# A helical minibinder against an Acidobacteriota HD-GYP domain protein

An arginine on a short loop between two helices is the landmark of this site, with a hydrophobic helical face and a pair of glutamates nearby. The target is an HD-GYP domain-containing protein from unclassified Acidobacteriota, and the sequence may cover just one domain.

Target sequence: MVPGADPEAVADEQRRAHQLRVVVDLTCAVLRQGRLRRAEAEELVAATRRRALELFPGKEDVFDLVLAPRFARLLEEFVRPRDGARVLPFRRR

Starting binder, 89 residues: SKKLRKKLKKLKELYKELQEVMEKHKIAQEELERLKKLYEEQMSMSEGEQNKKFVKWLEKEIDRVSRILDEYSKEAVKIAKEIFETLGQ

Structure prediction before any mutation:
Amino acid sequence: MVPGADPEAVADEQRRAHQLRVVVDLTCAVLRQGRLRRAEAEELVAATRRRALELFPGKEDVFDLVLAPRFARLLEEFVRPRDGARVLPFRRR
Amino acid sequence: SKKLRKKLKKLKELYKELQEVMEKHKIAQEELERLKKLYEEQMSMSEGEQNKKFVKWLEKEIDRVSRILDEYSKEAVKIAKEIFETLGQ
């Protein structure tokens, strides 16, 4: 606890931090299952970013420096980089 | 509190729904992989040996199952967004 801090403000920050951890953990868990296509996985990461910034407005640099690289690695490891299996226009006449 | 209990119940149901959609996606993905394998086996044959009706059926089925997978992926993201919103209530 920060000395001199308002107890209600500290409790509110703790609640928002908890919610952020849940949002991030859910995103990571869904991405790691490898069942999202690239577009949907990127939409989820974008939704995660939006939610994080609602919880902590003005922290774009923190999100982009700390969390975005972690999500980028998960996308690379667990999500197909191409849309080749979605609709297969094998040989169009 | 009562409000918090309702929120936790809603979150539990949303997590269950998400898990169910992800399981449906897994099953459909397995079917897609089987269909693609059958298609690749046909494509490895000479043209005279290919079953052309079967190939056309496979192409249609691969497309159909691929569209189903897209719908499950979209539904999973929709449910995750609902969880995010519920957390913020």

All structures and outcomes here are computed predictions, and binding has not been measured.

The landmark is the target's Arg35. In the starting model, the binder's first helix passes this loop, while its second runs from the target's Arg37, past Glu40 and Glu43, to the face around Leu26 and Leu44. Each mutant is made from and compared with the baseline, meaning the best design so far.

## 1. K36R

K36R is about level with the baseline by the score and is not kept. Lys36, on the binder's first helix, rests against the target's Leu88, whereas arginine hydrogen-bonds to the backbone of the target's Ala85. Trading one contact near the target's C-terminus for another appears to make little difference.

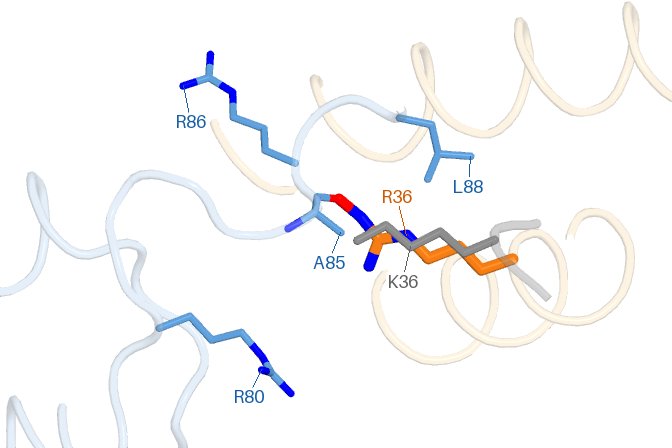
K36R, with the old side chain in gray, the new one in orange and the target's Arg80, Ala85, Arg86 and Leu88 in blue. Throughout, dashed lines are the polar contacts of just the one model drawn; the description keeps to bonds found in a majority of the models.

## 2. F84W

By the score, F84W is far inferior. Phe84, on the binder's second helix, sits among the target's Val23, Leu26, Leu44, Ala47 and Arg51, with a backbone hydrogen bond to Arg51. With tryptophan, the binder can no longer be placed reliably. Both side chains are aromatic, so the likely problem is a double ring too large for this mostly hydrophobic pocket.

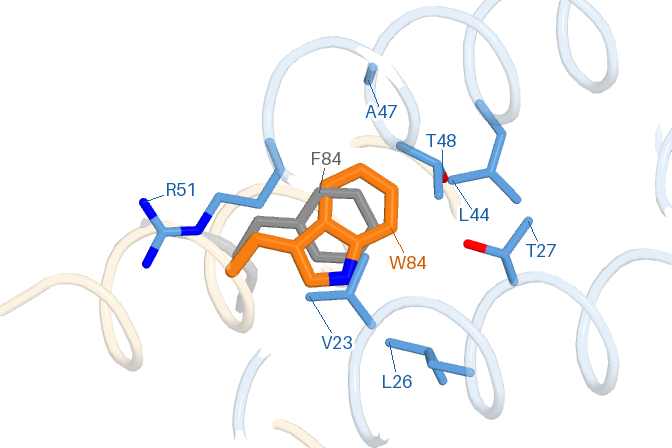
F84W among the target's Val23, Leu26, Leu44, Ala47 and Arg51.

## 3. K81F

The K81F mutant is far inferior to the baseline. Lys81, on the binder's second helix, lies against the target's Glu43 and Ala47 and forms a salt bridge with Glu43, although the target's positive Arg50 is close. Phenylalanine leaves the binding mode uncertain. It cannot make the salt bridge, and its rigid ring may fit poorly where a flexible chain lay.

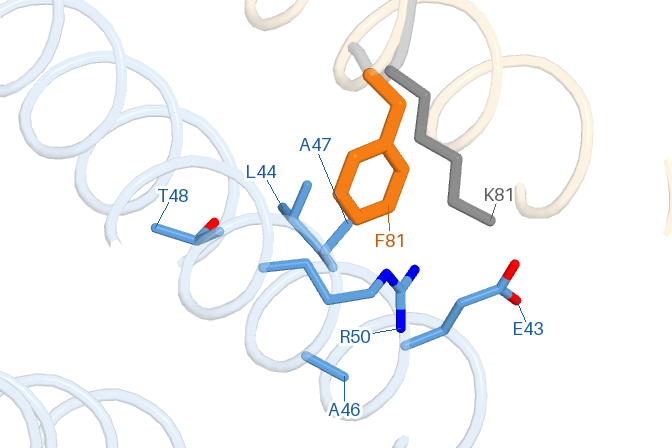
K81F laid onto the baseline's pose, beside the target's Glu43, Ala47 and Arg50.

## 4. Q29S

Q29S is inferior by the score, so glutamine stays. Neither side chain at this position on the binder's first helix holds a consistent contact with the target, and the contacts do not explain the loss.

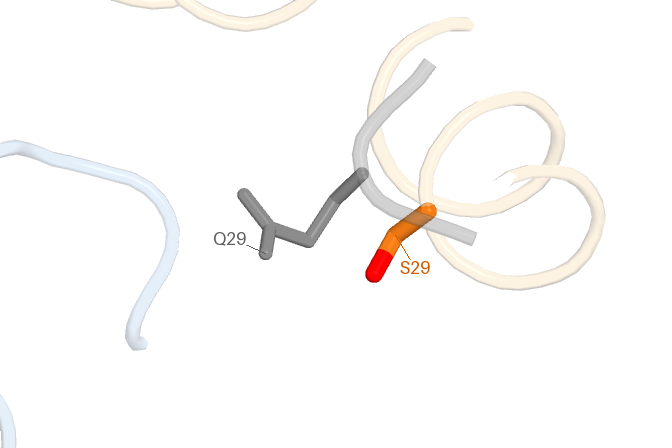
Q29S, with no target residue near enough to be drawn.

## 5. L87E

Swapping in glutamate with L87E gives a far inferior score. Leu87, near the end of the binder's second helix, touches the target's Gln19 and Val22 and makes a backbone hydrogen bond with Gln19. The mutant yields no dependable complex. A carboxylate is costly to remove from water, and the target's nonpolar Val22 probably offers nothing in return.

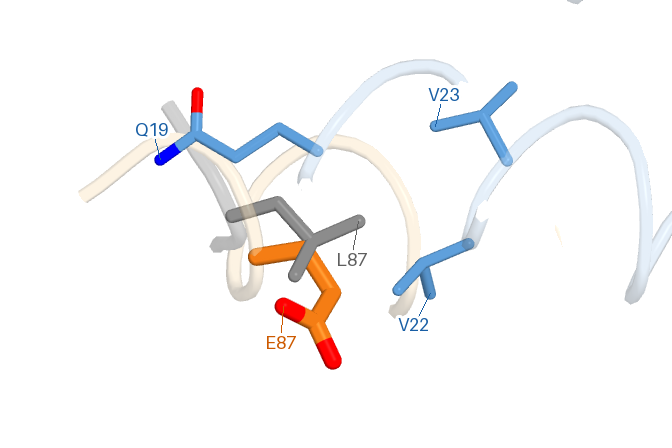
L87E next to the target's Gln19, Val22 and Val23.

## 6. S73T

S73T is far inferior by the score. Ser73, on the binder's second helix, fits against the target's Leu36 and Glu40, and with threonine the model finds no convincing placement. Threonine keeps the hydroxyl and adds only a methyl on the beta carbon, which suggests there is little room for a branch so near the backbone.

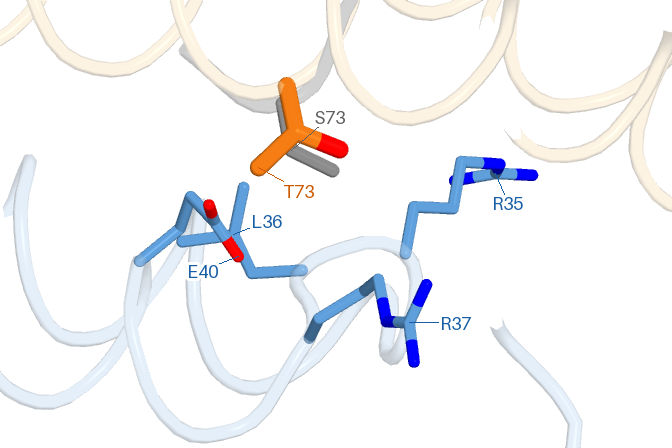
S73T laid onto the baseline's pose, with the target's Arg35, Leu36, Arg37 and Glu40.

## 7. V77K

Against the baseline, V77K is far inferior. Valine, one turn past Ser73 on the binder, nestles among the target's Leu36, Glu40, Glu43 and Leu44. The lysine mutant has no trustworthy docked position. Two glutamates might seem to invite a positive charge, but the spot probably behaves as a small nonpolar hollow, lined by leucines and the glutamates' carbon chains.

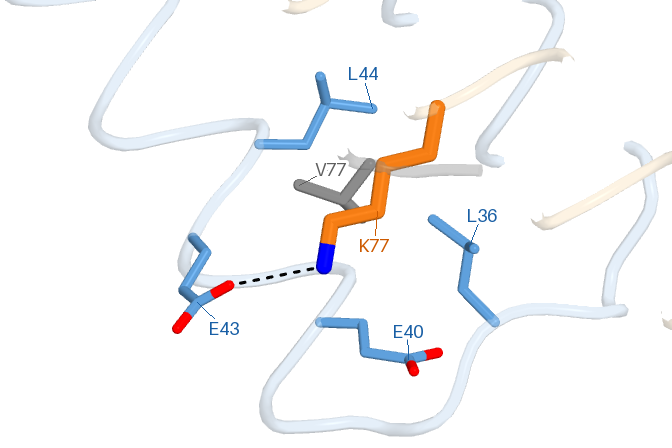
V77K among the target's Leu36, Glu40, Glu43 and Leu44.

## 8. Y15V

Y15V leaves the score essentially unchanged and is not carried forward. Tyr15, on the binder's first helix, leans on the target's Leu26, while the shorter valine makes no lasting contact. The tyrosine may be dispensable because the binder's Ile83 and Phe84 also cover that leucine.

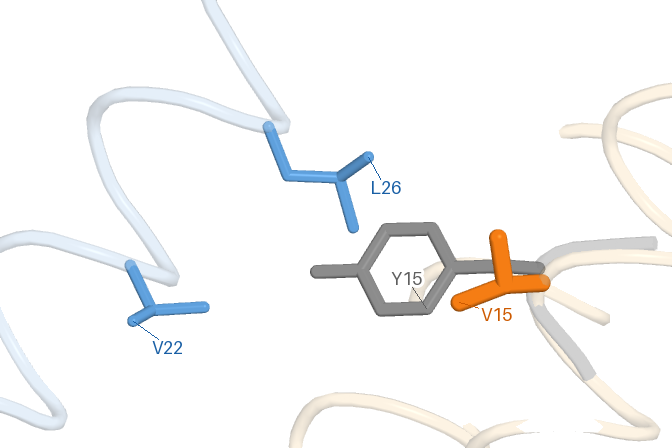
Y15V near the target's Val22 and Leu26.

## 9. K81R

The score rates K81R far inferior. The binder's lysine pairs with the target's Glu43 and lies along Ala47, but arginine gives no reliable arrangement of the two chains. Since both arginine and phenylalanine fare badly, positive charge alone is not enough. Lysine's slim shape may matter too, with the broad guanidinium group harder to accommodate beside the target's Arg50.

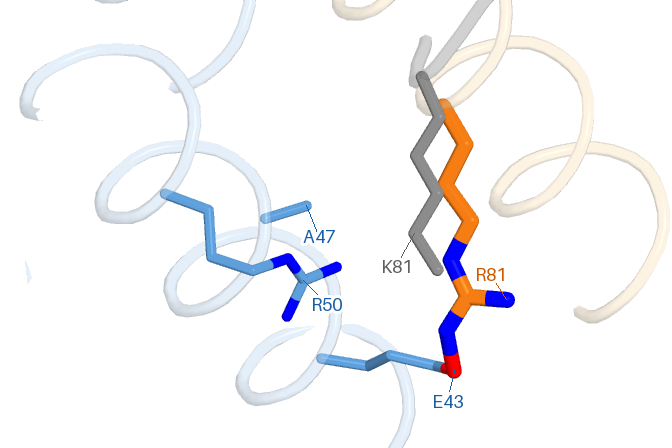
K81R with the target's Glu43, Ala47 and Arg50.

## 10. H25N

H25N is far superior by the score and becomes the baseline. His25, on the binder's first helix, rests on the target's Arg35 and hydrogen-bonds to its backbone. Asparagine instead bonds to the backbone of both Gly34 and Arg35, so its compact amide seems a better match for the exposed peptide groups of this loop.

Other contacts adjust as well. The binder's Met22 moves from the target's Arg35 to Gly34, and the binder's Ser73 gains a hydrogen bond to the backbone of the target's Arg37. Farther away, the binder's Glu59 loses touch with the target's Phe90. A closer fit along the loop plausibly outweighs that loss.

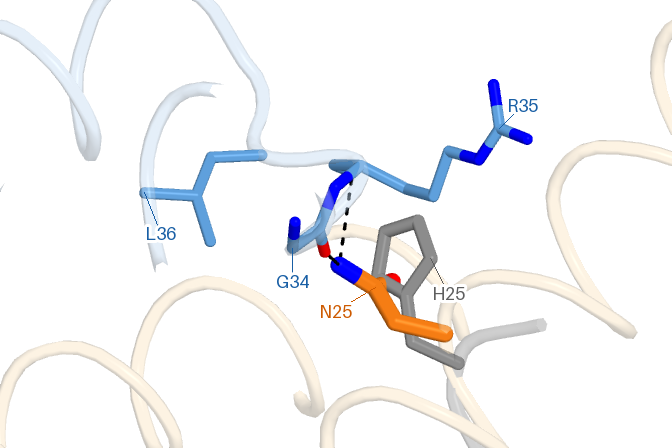
H25N beside the target's Gly34, Arg35 and Leu36.

## 11. K36I

K36I roughly ties with the new baseline, and lysine is retained. The binder's Lys36 now only grazes the target's Arg86, and isoleucine has no regular partner. Together with K36R, this suggests that the position contributes little to the interface.

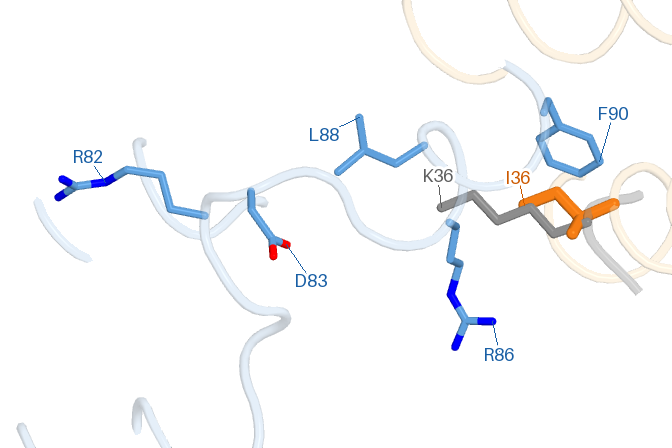
K36I with the target's Arg82, Asp83, Arg86, Leu88 and Phe90.

## 12. S73I

The S73I swap is far inferior by the score. Isoleucine touches the target's Leu36, Arg37 and Glu40, but lacks serine's hydrogen bond to the Arg37 backbone, and the binder shifts. Its Met22 and Asn25 lose their contacts with the target's Gly34, and its Asp70 no longer lies against the target's Arg37.

In exchange, the binder's Met22 meets the target's Arg35, and the binder's Gln29 hydrogen-bonds to that arginine's backbone and side chain. The added bulk appears to pry the binder out of its fit on the loop, and the new contacts do not compensate.

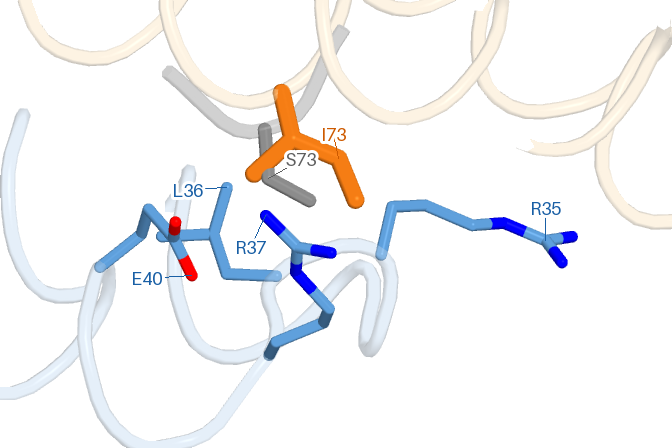
S73I against the target's Arg35, Leu36, Arg37 and Glu40.

## 13. K26E

By the score, K26E is far inferior to the baseline. Lys26, on the binder's first helix, only brushes the target's Arg35, whereas glutamate lies against it and forms a salt bridge. However, the binder's Met22 and Asn25 let go of the target's Gly34, its Leu87 loses packing against the target's Gln19, and its Lys36 comes near the target's like-charged Arg80. An attractive charge pair seems to come at the expense of the wider fit.

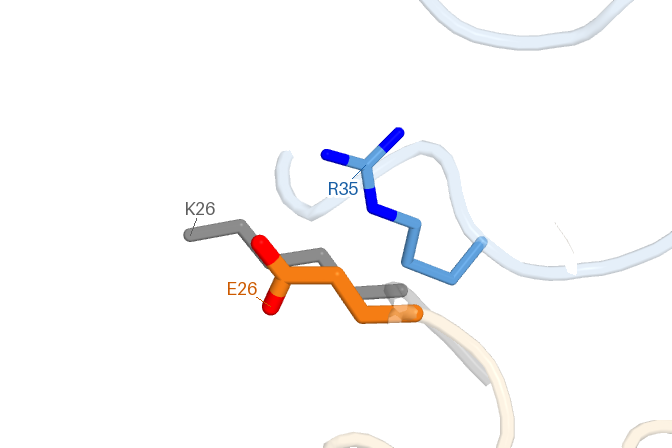
K26E beside the target's Arg35.

## 14. L69S

L69S is superior by the score and joins H25N in the baseline. Position 69 lies on the binder's second helix, next to Asp70 and a turn before Ser73. Neither leucine nor serine keeps a stable contact with the target, so the contacts leave the gain unexplained. A smaller, polar side chain might help its neighbours settle against the loop, but that is conjecture.

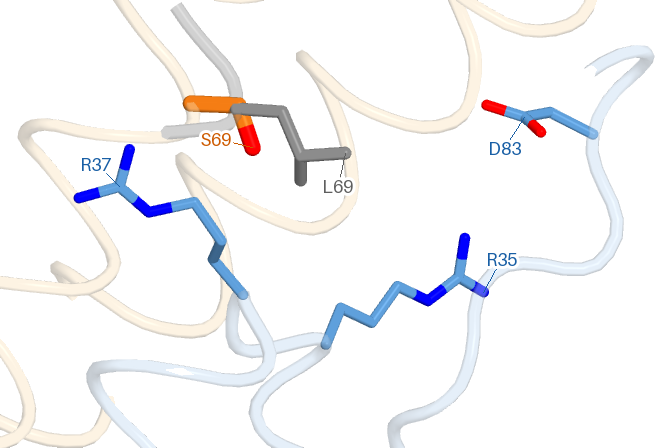
L69S with the target's Arg35, Arg37 and Asp83.

## 15. E30Q

E30Q scores on a par with the baseline and is not adopted. At this position on the binder's first helix, glutamate and glutamine both make only glancing contact with the target's Arg35. The negative charge is probably too peripheral to matter.

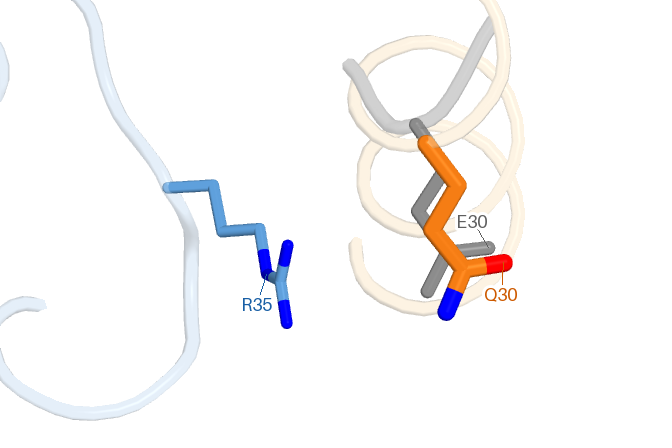
E30Q near the target's Arg35.

## 16. V77G

The V77G mutant is far inferior by the score. In this baseline, the binder's valine sits against the target's Glu40, Glu43 and Leu44, and with glycine no well-defined complex emerges. Glycine removes that packing and may also loosen the helix. Taken with V77K, this points to a need for a compact hydrophobic side chain.

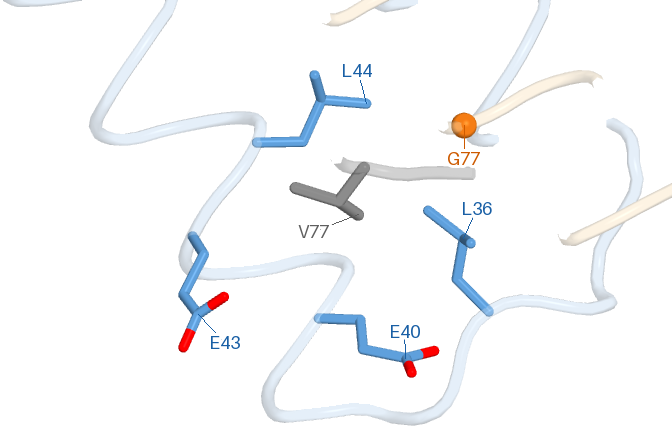
V77G among the target's Leu36, Glu40, Glu43 and Leu44.

## 17. S73V

S73V comes out inferior to the baseline. Valine still touches the target's Leu36 and Glu40 but gives up the hydrogen bond to the Arg37 backbone. Elsewhere, the binder's Tyr39 meets the target's Pro89, and its Leu87 loses packing against the target's Gln19.

Threonine has a hydroxyl and also fares poorly, so the shared problem at position 73 is probably a larger, beta-branched side chain. The three swaps are made on different baselines, which limits any ranking among them.

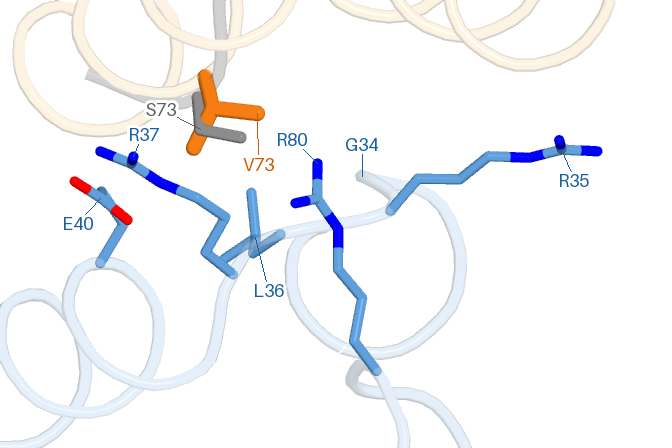
S73V with the target's Gly34, Arg35, Leu36, Arg37 and Glu40.

## 18. S46T

With S46T the score is much the same, and serine stays. The position lies in a loop of the binder, where neither residue engages the target consistently, so the extra methyl presumably has little to disturb.

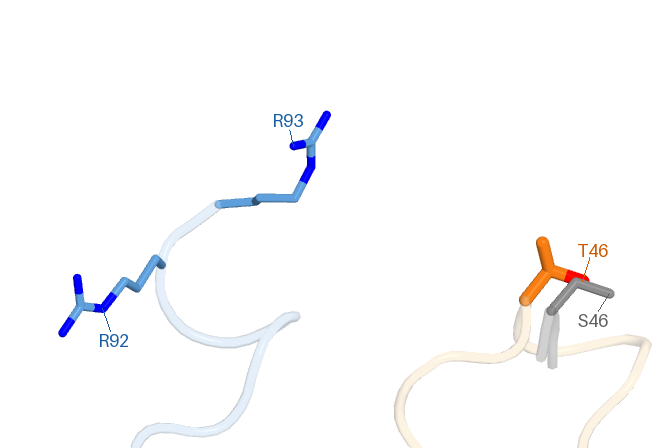
S46T with the target's Arg92 and Arg93.

## The resulting design

The best design carries H25N and L69S. It is far superior to the start by the score, and its interface is predicted with confidence.

Final sequence: SKKLRKKLKKLKELYKELQEVMEKNKIAQEELERLKKLYEEQMSMSEGEQNKKFVKWLEKEIDRVSRISDEYSKEAVKIAKEIFETLGQ

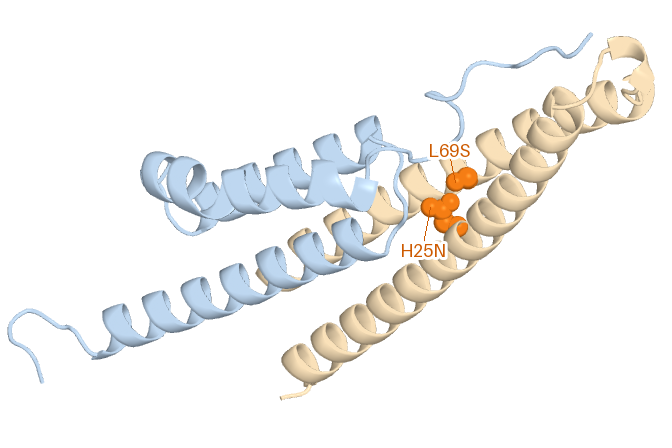
The final complex, with the target in pale blue, the binder in pale orange and the side chains changed by H25N and L69S as orange spheres.

## What this target wants from a binder

At the target's Gly34 to Arg37 loop, the predictions favor small polar side chains that hydrogen-bond to the backbone, namely the binder's Asn25 and Ser73. Around them, the binder's Met22 covers the target's Val30, Gln33 and Gly34, and its Asp70 forms a salt bridge with the target's Arg37. Glutamine is preferred to serine at binder position 29, and in the final model it rests on the target's Arg35. Serine is preferred to leucine at 69, with no contact to explain why.

Along the target's helices, the predictions favor a close match of size and chemistry from the binder: a compact hydrophobe at 77, lysine at 81 to pair with the target's Glu43, phenylalanine in the pocket at 84 and a nonpolar leucine at 87. Binder positions 15, 30, 36 and 46 tolerate the swaps tried.

The predictions disfavor beta-branched residues at 73, lysine or glycine at 77, phenylalanine or arginine at 81, a larger ring at 84 and a negative charge at 87. They also disfavor glutamate at 26, where a salt bridge to the target's Arg35 comes with the loss of the contacts to Gly34.